# Nanobody design against a bacterial Nudix hydrolase domain-containing protein

Target sequence: MGRREVVTVFLRHGGKILLLRRSARVGTYRGKWAGVSGYLEGEPLAQAWAELREETGLGPGDLDSLREGPPLDVDDARARLAWRVHPFLAEVKDPARIRLDWEHAEMRWVSPGEMPSLGTVPGLEEALRRVIGP

Starting nanobody (both chains are numbered sequentially): QVQLVESGGGLVQAGASLRLSCAASGSIFSFGSSAMGWYRQAPGKQRELVAAIFSRRGRTNYADSVKGRFTISRDRAKNMVYLQMNSLKPEDTAVYYCNFERVRNGEVDESWGQGTQVTVSS

None of these binders has been made or assayed, so all structures and binding effects are predictions.

## 1. V108->F

V108, in the binder's CDR3, rests against target W83 and hydrogen-bonds through its backbone to target T28. With phenylalanine here, predicted affinity is much higher, and this candidate becomes the current lead. The ring reaches target R4, T28, L81 and W83 while the backbone bond persists. It probably fills a largely nonpolar site that valine only partly covers.

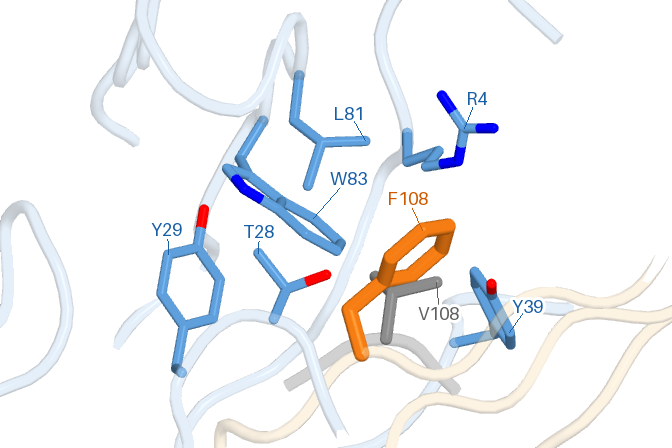
V108->F beside target R4, T28, L81 and W83, with the old side chain gray, the new one orange and target residues blue. Each close-up shows one of several predicted models, with close polar atoms joined by dashes; the text goes by what most predictions agree on, which may be fewer bonds.

## 2. A35->G + E101->R

A35 in CDR1 grazes target M1 and Y39. E101 in CDR3 packs against both, hydrogen-bonds to that tyrosine and forms a salt bridge with target R4. The candidate is predicted to bind far worse, and no reliable binding geometry emerges. Placing a positive charge beside R4 is a plausible cause, although the two changes cannot be separated.

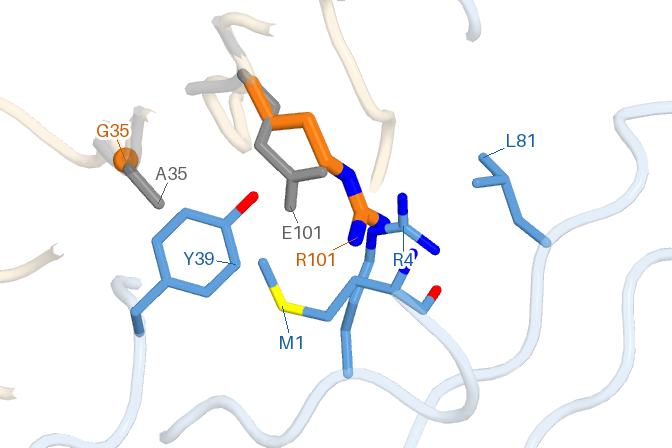
A35->G + E101->R overlaid on the earlier design's pose, near target M1, R4 and Y39.

## 3. G58->S

G58 in CDR2 makes only marginal contact with target E41. Predicted affinity is essentially unchanged, and the current lead stays. Serine is just as distant a neighbor of E41, so its hydroxyl seems to add little.

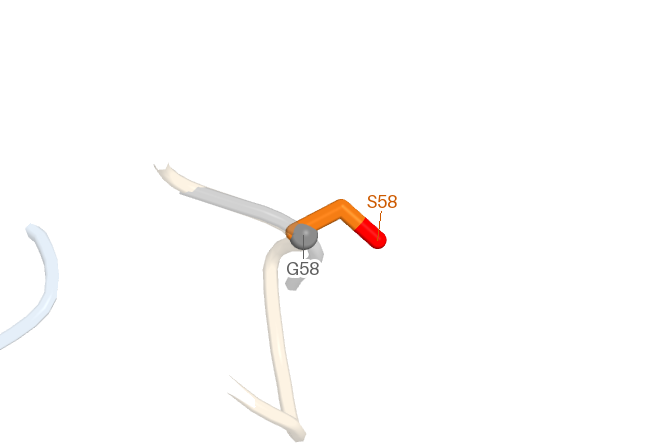
G58->S, with no target residue near enough to draw.

## 4. N105->Q + E107->L

In CDR3, N105 lies against target L20, its backbone bonded to target S37. E107 packs on target R22, G27 and Y29 and hydrogen-bonds to the backbone of T28, Y29 and R30. The pair is predicted to bind better and is carried forward as the current lead.

Q105 touches target L20 and R22 and hydrogen-bonds to R22 and E55. L107 trades the glutamate's hydrogen bonds for packing against target R22, A24, G27 and R30. Glutamine's longer reach and leucine's nonpolar surface may both help, but neither can be credited alone.

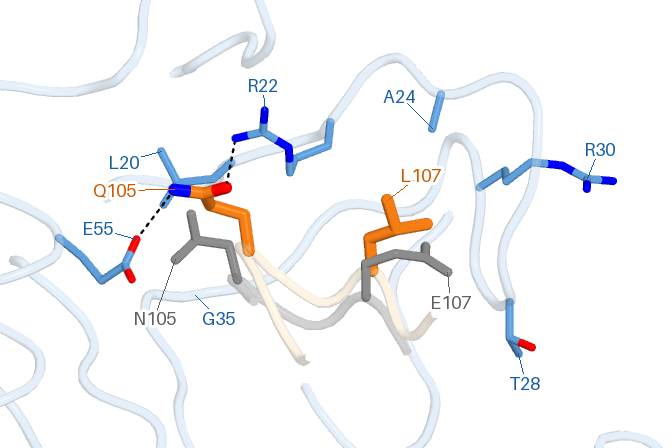
N105->Q + E107->L among target L20, R22, A24, R30 and E55.

## 5. S33->Y

S33 in CDR1 sits against target G38 and hydrogen-bonds to the backbone of target Y39. Tyrosine gives a lower predicted affinity. It packs against and hydrogen-bonds to target E55, but loses both original contacts. The ring is probably too large to lie as close to the target's strand as serine does.

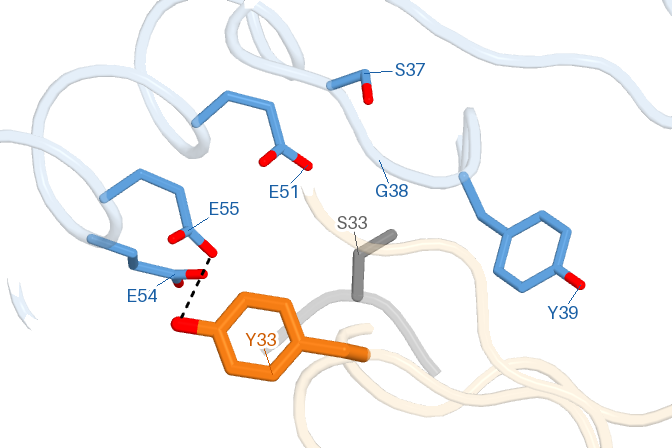
S33->Y near target G38, Y39 and E55.

## 6. G106->P

G106 in CDR3 lightly brushes target T28, Y29, A34, G35, S37 and V121. The proline candidate is predicted to bind much worse, even though it packs against target R21, R22, A34 and V121. Proline restricts the backbone and has no amide hydrogen, so it may disturb a loop shape that glycine allows.

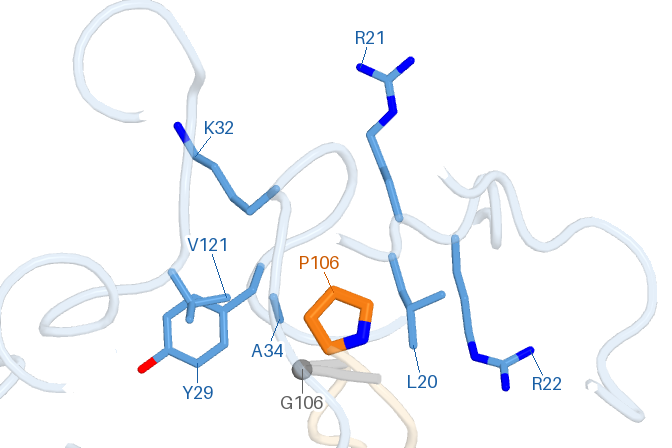
G106->P with target R21, R22, A34 and V121.

## 7. G106->V

Valine now replaces the same glycine, with its faint contacts around target A34, G35 and S37. Predicted affinity falls, though less steeply than with proline. V106 only skims target A34, G35 and V121, gaining no firm packing. Both results suggest that the loop benefits from glycine's small size or backbone freedom.

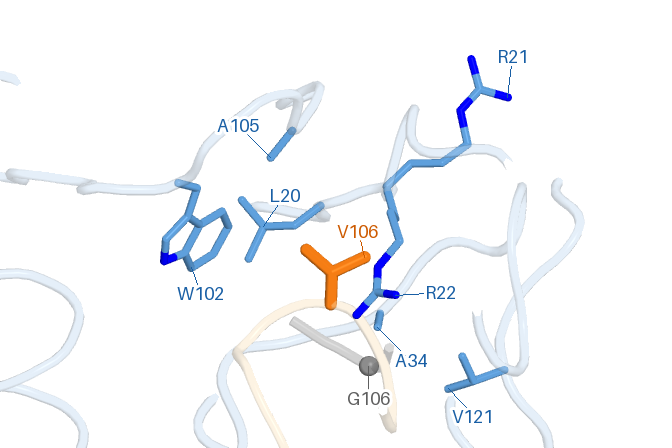
V106 in place of glycine, near target R22, A34 and V121.

## 8. F54->L

F54 in CDR2 packs against target M1, Y39 and E41. With leucine, the binder is predicted to bind far worse. Contact with target Y39 and E41 survives, but M1 is no longer covered. A flat aromatic ring probably fits this surface better than a shorter, branched chain.

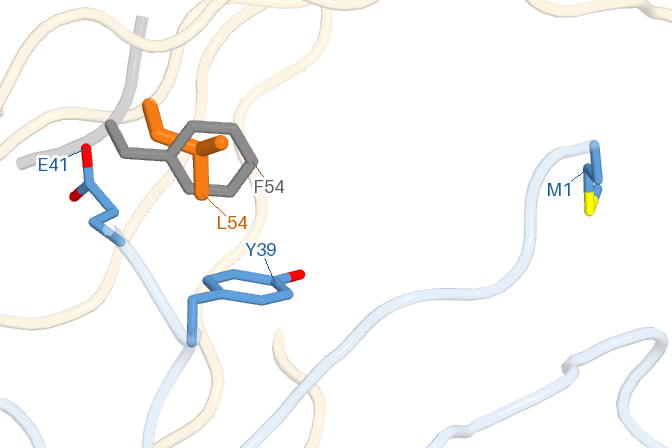
F54->L beside target M1, Y39 and E41.

## 9. A35->I + F54->Y

These neighbors share a patch: A35 just reaches target M1 and Y39, while F54 lies against both and E41. Predicted affinity stays about level, and the pair is not adopted. Y54 keeps target Y39 and E41 but loses M1, while I35 packs on M1 and Y39. The retained ring, compensation by isoleucine, or both could explain why this candidate fares better than F54->L.

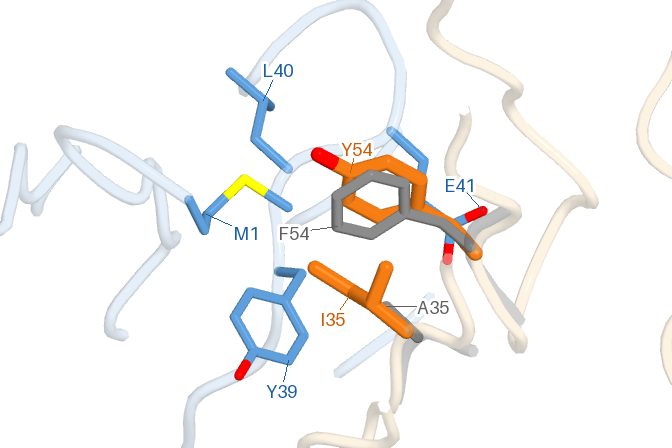
A35->I + F54->Y with target M1, Y39 and E41.

## 10. L107->K

The binder's L107 packs along target R22, A24, G27 and R30. The lysine candidate is predicted to bind worse. Of those partners it keeps only R22, and it brings a positive charge close to that arginine. Lost packing and repulsion probably both contribute.

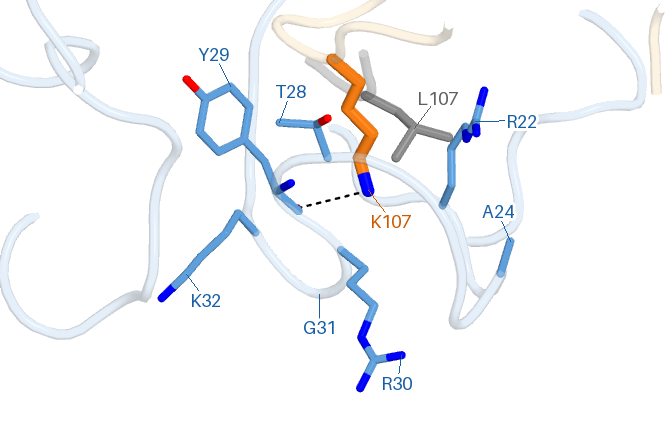
L107->K near target R22, A24 and R30.

## 11. F108->S

The binder's F108 contacts target R4, T28, L81 and W83. Predicted affinity drops sharply with serine, and the binder cannot be placed on the target with confidence. There are thus no new contacts to interpret, but a small polar side chain would presumably leave the ring's site empty.

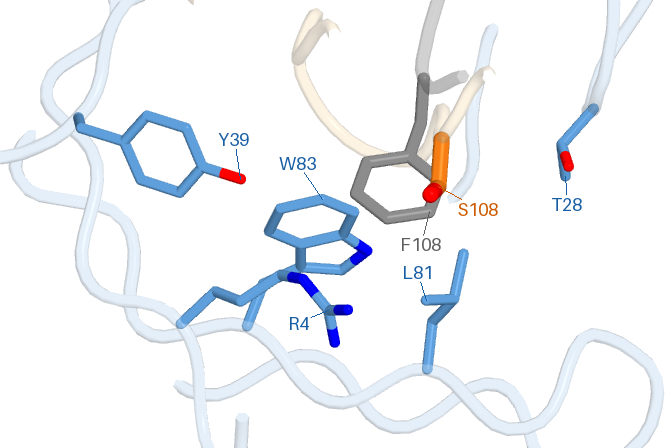
F108->S with target R4, T28, L81 and W83.

## 12. R59->K + F108->V

R59 in CDR2 hydrogen-bonds to the backbone of target L40, and both packs against and bonds to E41. F108 occupies the site beside target L81 and W83. Together the changes are predicted to bind far worse.

K59 retains only glancing contact with L40 and E41. V108 touches target T28, Y29 and W83 but misses R4 and L81. Candidate 1 suggests that valine could account for much of the loss, leaving the lysine's share unknown.

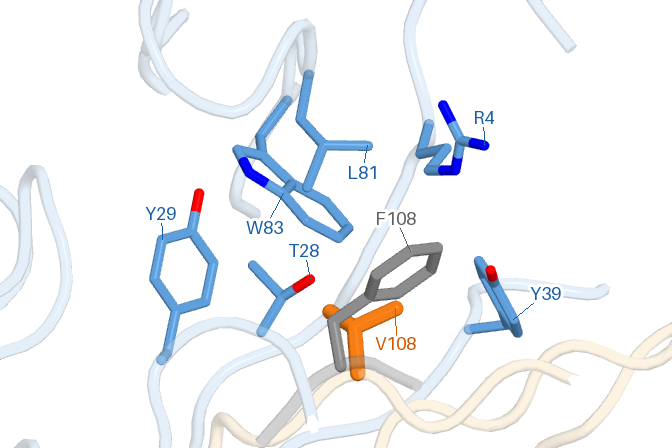
The F108->V change among target R4, T28, Y29, L81 and W83.

## 13. F108->L

Leucine takes the place of the ring that spans target R4, T28, L81 and W83. Predicted affinity is much lower. L108 keeps L81, W83 and the backbone bond to T28, but no longer packs on R4 or T28. Hydrophobicity alone appears insufficient, and the site seems to need the ring's breadth.

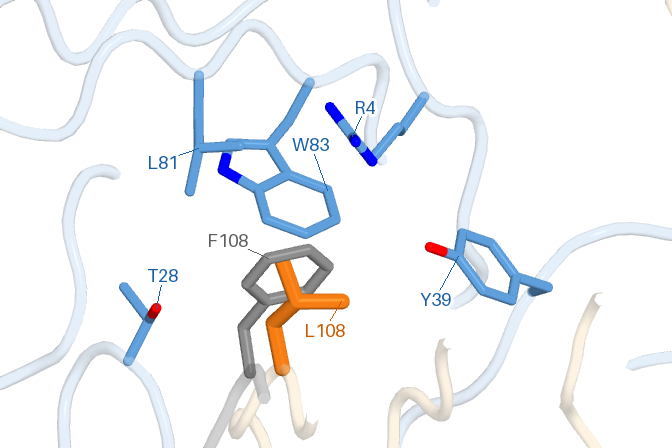
F108->L beside target R4, T28, L81 and W83.

## 14. Q105->D

The binder's Q105 packs on target L20 and R22 and hydrogen-bonds to R22 and E55. Aspartate is predicted to bind about equally well, so glutamine stays. D105 keeps L20 and forms a salt bridge with R22, but also sits near the negative E55. The attraction and repulsion may roughly cancel.

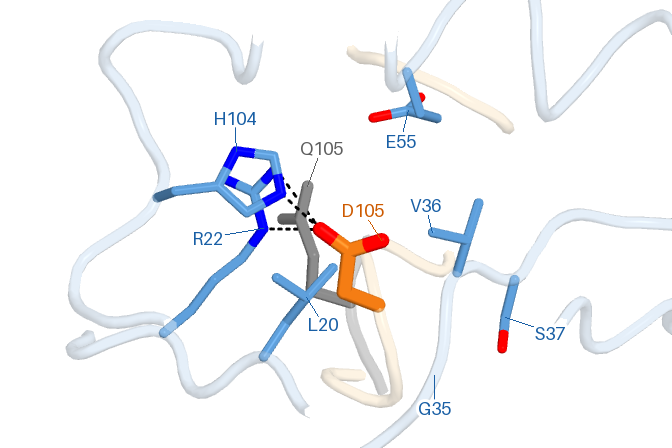
Q105->D with target L20, R22 and E55.

## 15. R104->Y

R104 in CDR3 forms a salt bridge with target D101 and lies against the like-charged target R22. Little changes in predicted affinity, and the current lead is retained. Y104 packs against and hydrogen-bonds to R22. Relief from repulsion plausibly offsets the lost salt bridge.

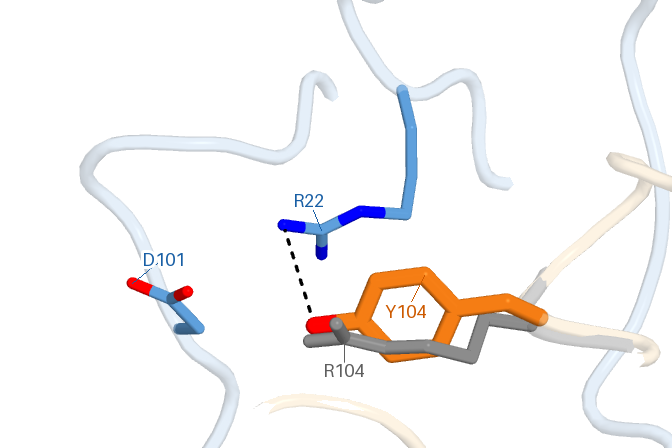
R104->Y near target R22 and D101.

## 16. S33->L + S34->Q

In CDR1, S33 contacts target G38 and the backbone of target Y39, while S34 only brushes that tyrosine. This candidate is predicted to bind much worse. L33 leaves the strand and merely grazes target Q47, E51 and E54, and Q34 finds no stable partner. The loss of serine's contacts echoes S33->Y, although the change at 34 may also contribute.

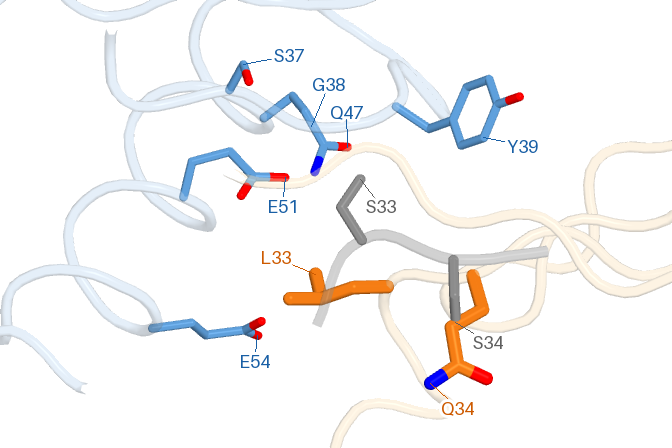
S33->L + S34->Q near target G38, Y39, Q47, E51 and E54.

## 17. S34->A + F108->V

The binder's S34 has slight contact with target Y39, and F108 packs on target R4, T28, L81 and W83. Predicted affinity is far lower for the pair. A34 touches the tyrosine as lightly as serine does, whereas V108 packs only on T28 and W83. Given the other results at 108, losing the ring is the likelier cause.

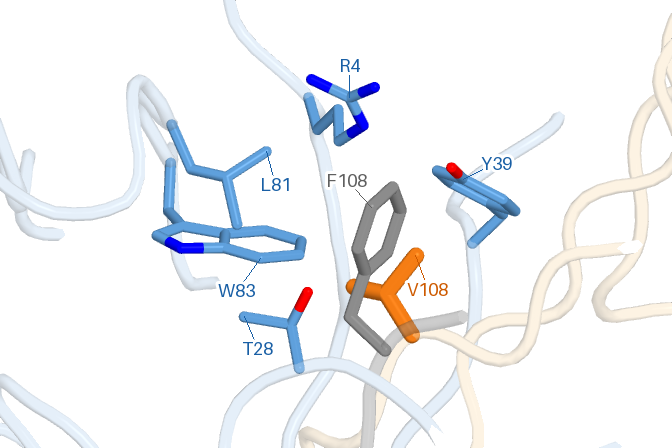
The F108->V change with target R4, T28, L81 and W83.

## The resulting design and the target's preferences

The best design is candidate 4, carrying V108->F + N105->Q + E107->L. It is predicted to bind far better than the starting nanobody, with moderate confidence in the modelled interface.

Final sequence: QVQLVESGGGLVQAGASLRLSCAASGSIFSFGSSAMGWYRQAPGKQRELVAAIFSRRGRTNYADSVKGRFTISRDRAKNMVYLQMNSLKPEDTAVYYCNFERVRQGLFDESWGQGTQVTVSS

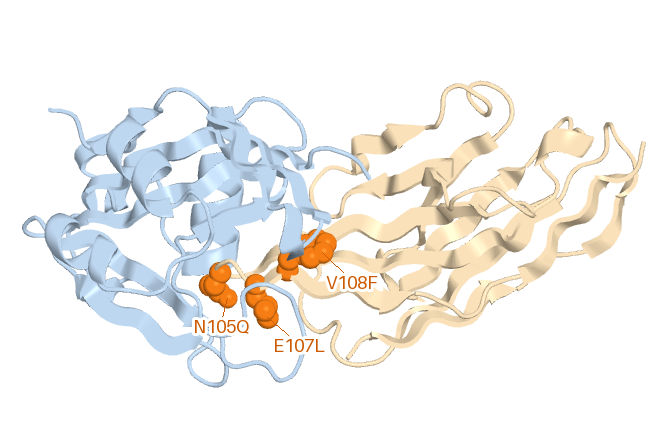
The final complex, with the target pale blue, the binder pale orange and side chains that differ from the start as orange spheres.

The predictions most clearly favor phenylalanine at binder position 108, covering target R4, T28, L81 and W83; smaller side chains fare much worse, even hydrophobic ones. They also favor an aromatic ring at 54 against target Y39 and E41, a small serine at 33 against the target's strand, and glycine at 106. Leucine at 107 with glutamine at 105 suits the surface around target R22.

Binder E101 pairs with target R4, R56 with target E51, E54 and E55, and R59 with target L40 and E41. These contacts seem worth preserving, although none of the three residues is changed in isolation. Positions 58, 104 and 105 each tolerate an alternative without a predicted gain.

The predictions argue against bulk at 33, proline or valine at 106, a positive charge at 107 and, less certainly, at 101, and leucine in place of either aromatic ring.